The starting design is a 115-residue nanobody set against a sulfurtransferase from Pseudomonadota, of which the sequence here may be a single domain.

Target sequence: MVPGRGRGVETVSDESSQLYVAGEPISLDAEGFLVDREHWFPEVAEALADRDGVQLGEDHWWLIEFVRDHHARYGNPPLMRVVVAEYRKRRPDSRGSRDLYRLFPDGPVREACRYGGLPKPDWCI

Starting design: QVQLQESGGGLVQAGGSLRLSCAASGSHVDSRLLTWYRQAPGKQREWVATMISVLQNNYASSVEGRFTLSRDNAKNTVYLQMNSLKPEDTAVYYCNLLERGSLYWGQGTQVTVSS

This is the structural model for those sequences.
């Protein structure tokens, strides 16, 4: 629907950006995921969250750790339903996904993966 | 309660080697995120290296090729082998462990590299 656009239209944030964390330059893609996951360390997660106005607390780190462990075991992120079930074991009075979206407004699994230096989740359930 | 203790620091001439240890109690180091940082007087803390997964270690650009992480699960200890040391490696070295959503820090060990 956009004619005549060899110019200007692909101007979306297609440039990678660079973050400086504890003396290390960290390259990010246009969606804020690490380009080189071999440069991830825990302070990178804090720096990414800080850019979003999120201060990582114990519940944030729990989900980051959970998605990293799940990815290490299975090669993919956990389903949101699995995350909710495990979160309720940790917080029995939880309102499930509602509380997780308060922790991670742009999506609990997506953002925990992004802060945790993992690939963007790409499945639908 | 998780506790970390660094050791193995000392005075060494440039070009020399040291092996730092981070011994853990109250948690196991296998498959855990364990990170080394360093801080020289008057400078900000600098990342050195992280055990990312059972098969992968990540290193800061300034130490890659010279520093190597390893672990001994029987002793519940992570090692940082530091070779080809330079005066700019002089710092207090700290280990840090992520356990159940919490980060734990050791007290640090001094490394001094003389020219």

All structures and binding effects below are computed predictions, best read as reasonable guesses rather than measurements.

The nanobody uses both its framework and its variable loops, the CDRs. Binder Asn58 hydrogen-bonds to the backbone of a target loop at Arg37, Glu38 and Trp40. Binder Leu33 and Ile52 rest against target Trp40, and binder Tyr37 and Trp47 against target Phe41. Framework Arg45 forms a salt bridge with target Glu43, while CDR3 meets a target helix at Glu58, Trp61 and Glu65. Each trial mutates the baseline, meaning the best design so far.

## Trial 1: Asn58Asp

With Asn58Asp in CDR2, the binder is predicted to bind far worse than the baseline. The original amide donates hydrogen bonds to the target loop's backbone. Aspartate cannot do this, and it brings a negative charge beside target Glu38. Either could explain why no reliable bound arrangement emerges.

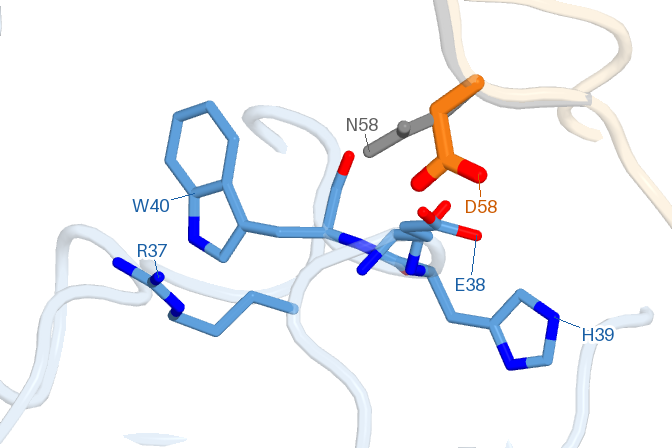
Asn58Asp overlaid on the earlier pose, with the old side chain gray, the new one orange, and target Arg37, Glu38, His39 and Trp40 blue. The close-ups each come from a single predicted structure, whose polar contacts are dashed; the discussion ignores those that don't recur across predictions.

## Trial 2: Thr35Val

The Thr35Val mutation in CDR1 reduces predicted affinity. Threonine only grazes target Pro42, whereas valine packs against it, as binder Leu33 now does too. However, binder Ile52 leaves target Trp40, and binder Asn58 loses its hydrogen bonds to the backbone of target Arg37 and Trp40. The local gain seems to cost more elsewhere.

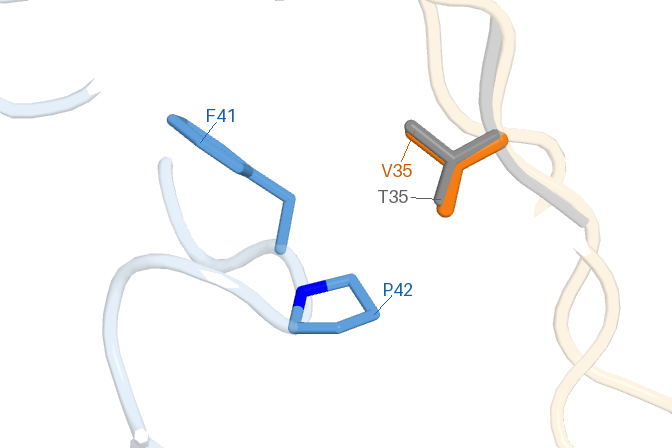
Thr35Val beside target Phe41 and Pro42.

## Trial 3: Asn58Trp

After Asn58Trp, the binder is expected to hold the target far more loosely than the baseline does. The variant cannot be placed with confidence, so its contacts are unknown. A bulky indole probably cannot fit where the compact amide meets the target backbone.

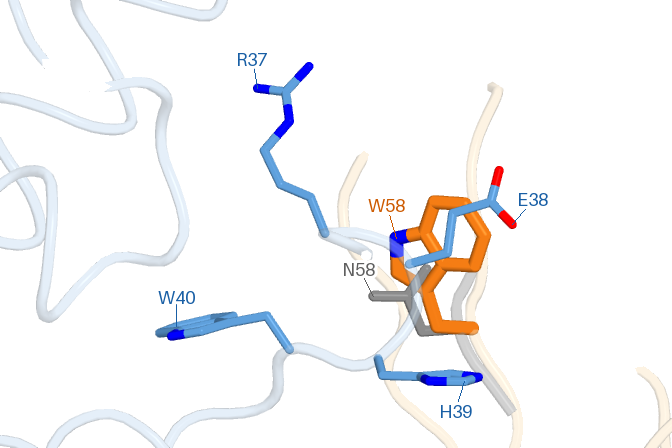
Asn58Trp overlaid on the earlier pose, beside target Arg37 through Trp40.

## Trial 4: Thr50Trp

The Thr50Trp variant's affinity is estimated to be far below the baseline's. This CDR2 threonine lightly touches target Phe41 and Pro42, and with tryptophan there is no dependable pose. Light contact need not mean spare room: the large ring may hold the surfaces apart.

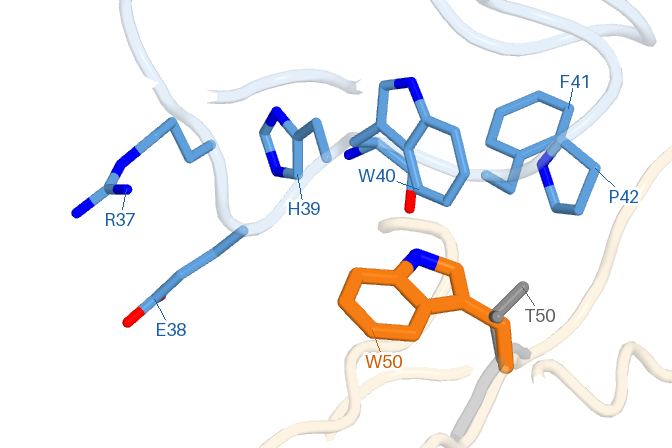
Thr50Trp overlaid on the earlier pose, with target Arg37 through Pro42.

## Trial 5: Leu103Glu

For this binder, Leu103Glu in CDR3 is predicted to hinder binding severely. Leucine brushes target Glu46 and Trp61, while the glutamate variant has no trustworthy placement. Repulsion is a likely cause, since the mutation puts a carboxylate near an already acidic target helix.

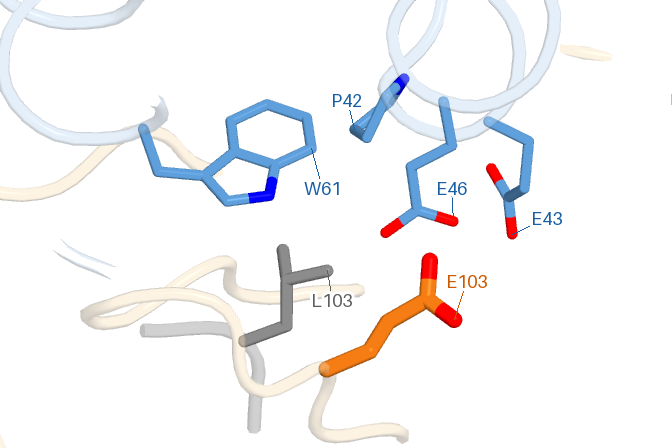
Leu103Glu with target Pro42, Glu43, Glu46 and Trp61.

## Trial 6: Ile52Arg

Ile52Arg in CDR2 is expected to make the binder much less potent at binding. Isoleucine lays a nonpolar surface against target Trp40, and its replacement leaves the pose uncertain. Long, charged arginine may cover that ring poorly and be repelled by nearby target Arg68.

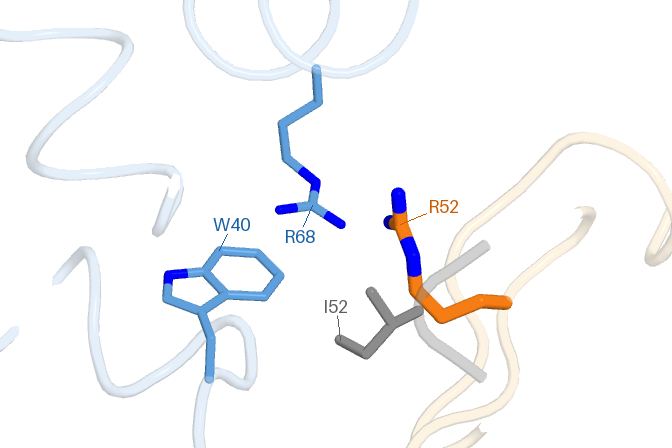
Ile52Arg overlaid on the earlier pose, near target Trp40 and Arg68.

## Trial 7: Thr35Leu

With Thr35Leu in place, modelled binding is worse than the baseline's. Leucine turns a glancing contact with target Pro42 into packing, binder Leu33 joins it, and binder Tyr37 gains a hydrogen bond to target Glu43. Yet binder Ile52 and Asn58 lose the same contacts as with valine. Since valine is about threonine's size, the shared problem may be the loss of the hydroxyl more than added bulk.

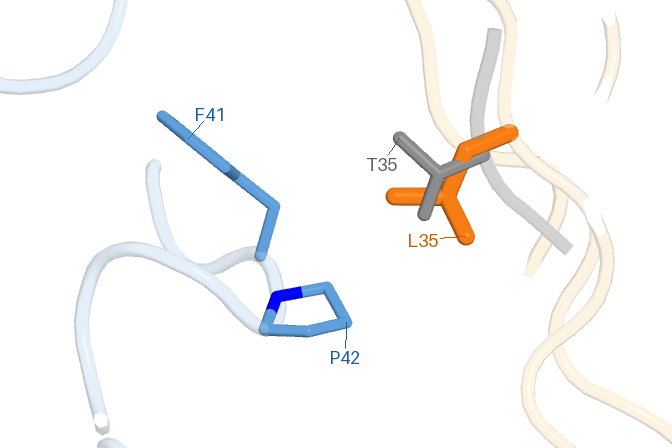
Thr35Leu beside target Phe41 and Pro42.

## Trial 8: Asn58Ala

The Asn58Ala mutation lowers computed affinity. Alanine gives up the hydrogen bonds to the target backbone and scarcely reaches target Glu38, and binder Ile52 also slips off target Trp40. The penalty is smaller than with aspartate or tryptophan, suggesting that removing the amide is costly and that adding negative charge or bulk costs more.

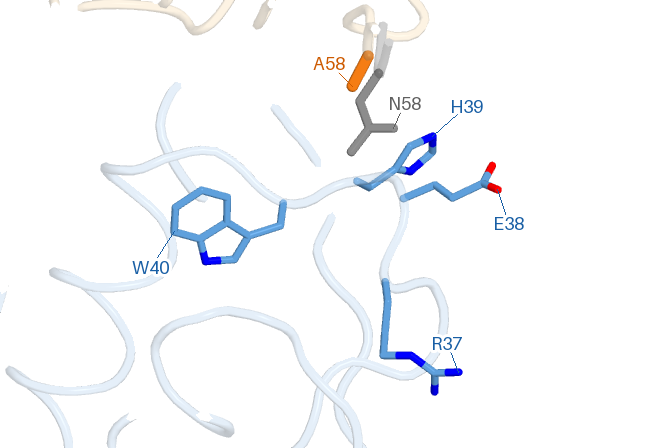
Asn58Ala with target Arg37, Glu38, His39 and Trp40.

## Trial 9: Arg100Ser

After Arg100Ser in CDR3, the binder is predicted to hold the target more tightly, and the mutation enters the baseline. Arg100 hydrogen-bonds through its backbone to target Glu65, whereas serine merely skims target Glu58. These contacts do not explain the gain. Arginine forms no salt bridge here despite its acidic neighbours, so its long side chain may simply be awkward to accommodate.

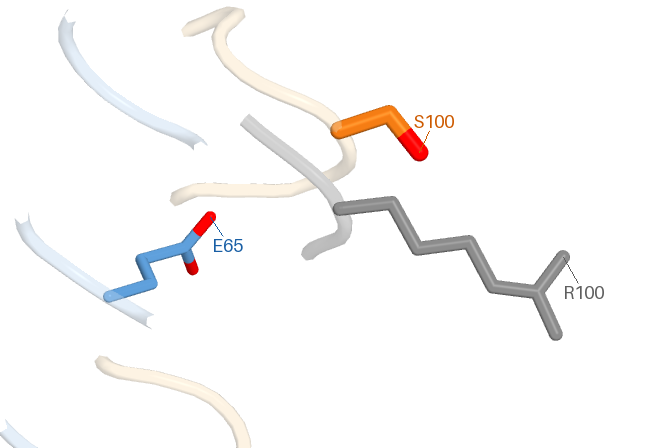
Arg100Ser near target Glu65.

## Trial 10: Gln56Leu

The affinity of the CDR2 variant Gln56Leu is estimated to be far lower than that of the new baseline. Leucine packs against target Glu38, which glutamine hardly touches. Binder Asn58 gains contact with target His39, and the backbone of binder Ser100 bonds to target Glu65 and Arg90.

The framework, however, loses Tyr37's packing against target Phe41, Arg45's salt bridge with target Glu43, and Trp47's backbone hydrogen bond with target Ala22. The binder appears to shift toward its loops at the expense of more valuable framework contacts.

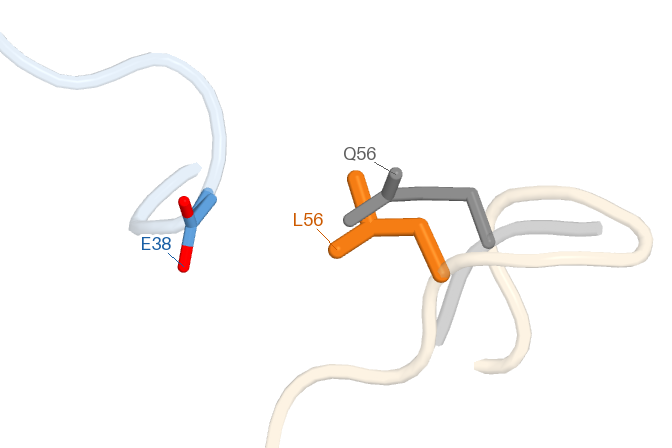
Gln56Leu beside target Glu38.

## Trial 11: Thr50Lys

Thr50Lys greatly hinders modelled binding. As with tryptophan, replacing the small residue next to target Phe41 and Pro42 leaves no credible pose. Two chemically different but larger side chains faring alike point to limited space, and lysine may also pay for burying its charge.

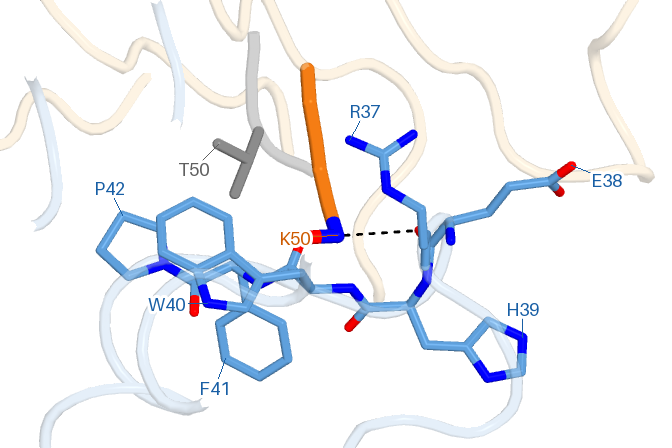
Thr50Lys overlaid on the earlier pose, with target Arg37 through Pro42.

## Trial 12: Asp30Ser

Asp30Ser in CDR1 is predicted to make a more potent binder, and it joins Arg100Ser in the baseline. Neither residue has a steady contact with the target, so contacts offer no explanation. Removing a negative charge might ease long-range repulsion from this acidic surface, or the loop's shape might change.

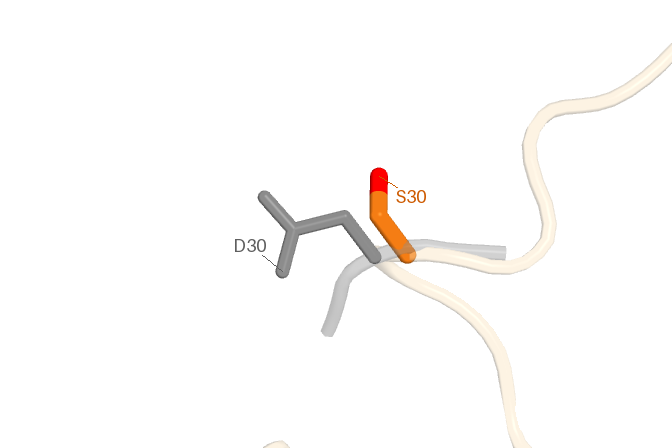
Asp30Ser, with no target residue close enough to be drawn.

## Trial 13: Leu103His

With Leu103His in place, the binder is expected to bind better, and this mutation is also carried forward. Where leucine only brushes target Glu46, histidine packs against it and forms a hydrogen bond. Binder Leu98 also gains contact with target Pro42. Taken with the glutamate trial, this suggests that the position rewards a hydrogen-bond donor facing the target's carboxylate and penalizes a like charge.

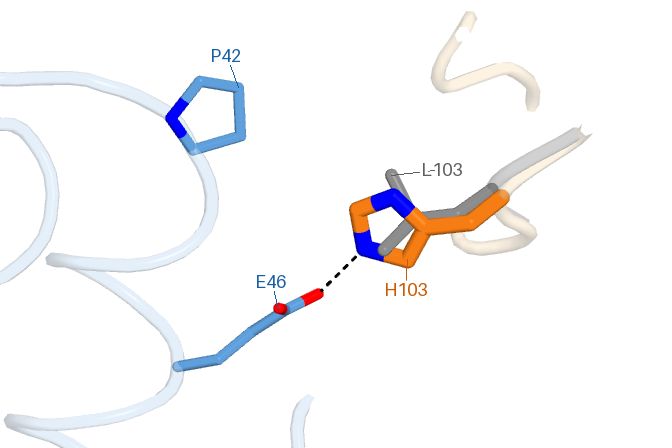
Leu103His with target Pro42 and Glu46.

## Trial 14: Ser100Leu

The Ser100Leu mutation is roughly neutral for predicted affinity, so serine stays. In the current baseline serine rests against target Glu58, and leucine keeps that contact while reaching target Trp62. The extra nonpolar contact may be too peripheral to matter.

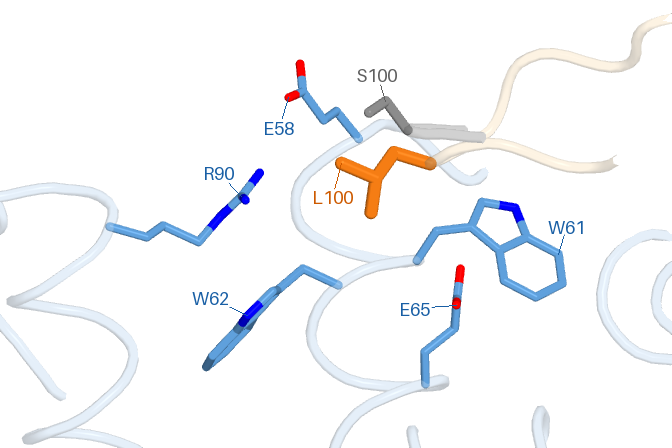
Ser100Leu among target Glu58, Trp61, Trp62, Glu65 and Arg90.

## Trial 15: Leu33Ile

After Leu33Ile in CDR1, the binder is modelled as holding on about as tightly as the baseline, which is retained. Both isomers sit against target Trp40 and Pro42. This patch seems to accept a nonpolar side chain with either branching pattern.

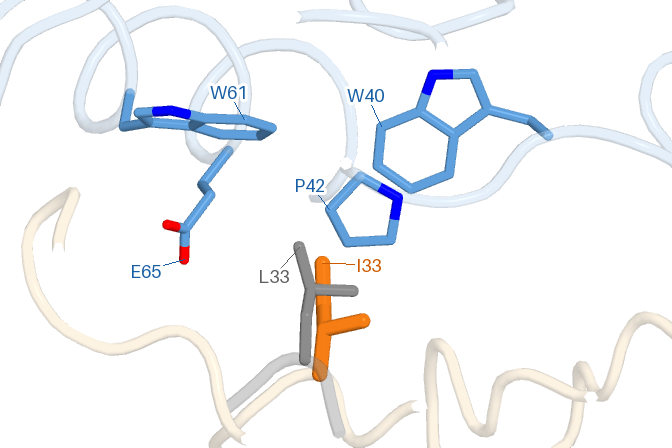
Leu33Ile with target Trp40, Pro42, Trp61 and Glu65.

## Trial 16: Tyr59Thr

The Tyr59Thr variant's estimated affinity is close to the baseline's, and the mutation is not kept. Either residue at this CDR2 position makes only marginal contact with target Glu38 and His39. The aromatic ring apparently adds little to the interface, although it directly follows the sensitive binder Asn58.

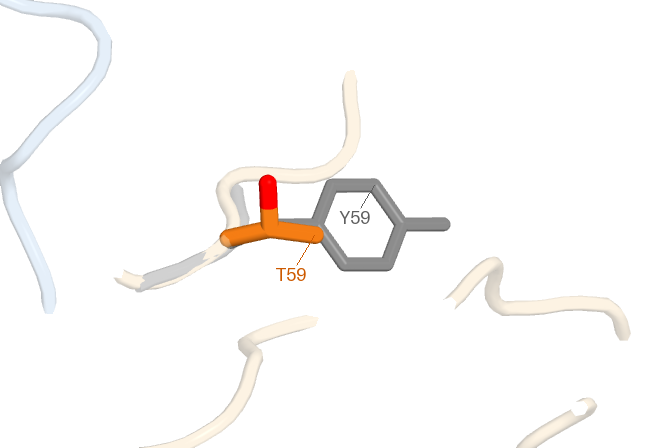
Tyr59Thr, with no target residue near enough to be drawn.

## Trial 17: Gly101Leu

Gly101Leu in CDR3 is predicted to hinder binding, so glycine remains. Glycine just grazes target Trp61, while leucine presses against target Gly57, Glu58 and Trp61. The added contact does not account for the decline. Glycine permits backbone shapes that other residues resist, so leucine may strain the loop or crowd the target helix.

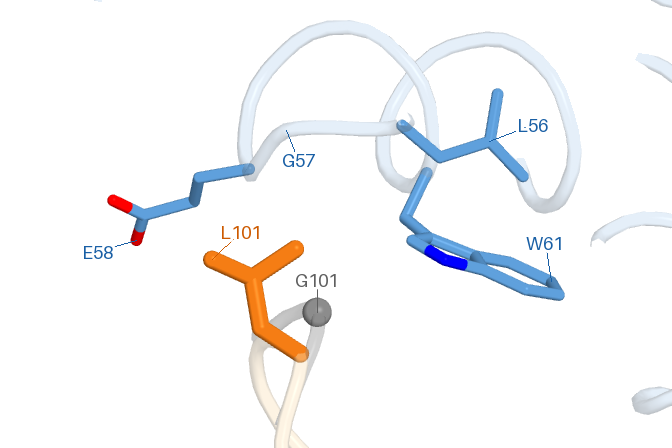
Gly101Leu beside target Leu56, Gly57, Glu58 and Trp61.

## Trial 18: Leu33Phe

Leu33Phe is expected to leave the binder about equally potent, and the baseline stands. Phenylalanine keeps leucine's contacts with target Trp40 and Pro42 and extends to Trp61 and Glu65. Binder Arg32 also gains salt bridges with target Glu65 and Asp69. These additions bring no clear predicted benefit, perhaps because pairing surface charges means stripping water from them.

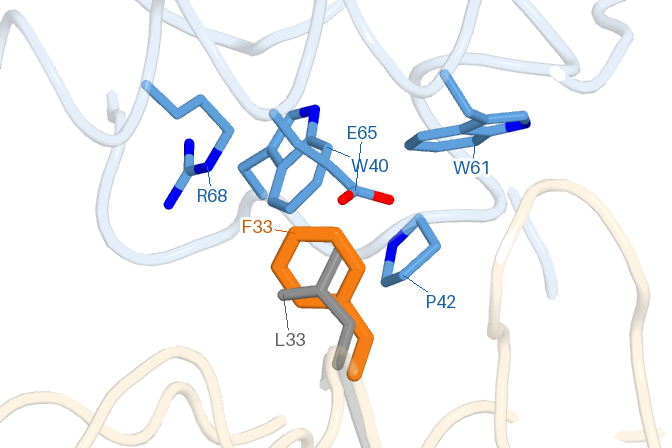
Leu33Phe with target Trp40, Pro42, Trp61, Glu65 and Arg68.

## The final design

The best design combines Asp30Ser, Arg100Ser and Leu103His. It is predicted to bind far better than the starting design, and its interface is modelled with confidence.

Final sequence: QVQLQESGGGLVQAGGSLRLSCAASGSHVSSRLLTWYRQAPGKQREWVATMISVLQNNYASSVEGRFTLSRDNAKNTVYLQMNSLKPEDTAVYYCNLLESGSHYWGQGTQVTVSS

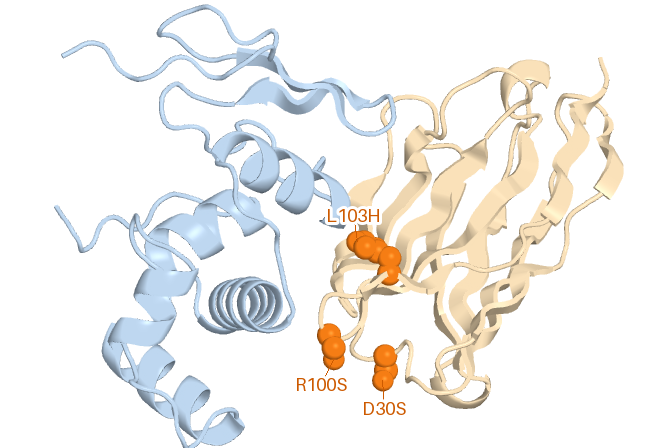
The final complex, with the target pale blue, the binder pale orange, and the side chains that differ from the start as orange spheres.

## What this target wants from a binder

The site is a loop bearing Trp40 and Phe41, followed by Pro42 and flanked by glutamates. The predictions favor close-fitting side chains over this centre. Binder Asn58 offers an amide to the backbone of target Trp40, small Thr50 fits against target Phe41, and nonpolar Ile52 and Leu33 cover target Trp40. Binder position 33 accepts isoleucine or phenylalanine about as well, whereas position 35 prefers threonine to valine or leucine.

The predictions also favor preserving the framework's hold: binder Tyr37 and Arg45 on target Glu43, binder Trp47 on target Ala22 and Phe41, and binder Ser61 on target Glu24. None of these is mutated, so their importance is inferred. In CDR3, Leu98 covers target Pro42 and Trp61, and the favored choices nearby are histidine at 103 to partner target Glu46, glycine at 101, and serine or leucine rather than arginine at 100. Away from direct contact, serine is favored over aspartate at binder position 30.

The changes to avoid, by these predictions, are acidic residues at binder positions 58 and 103, large ones at 50 and 58, arginine at 52, and leucine at 56 or 101. Extra packing alone is a poor guide to predicted affinity here, especially when it displaces the CDR2 or framework contacts already in place.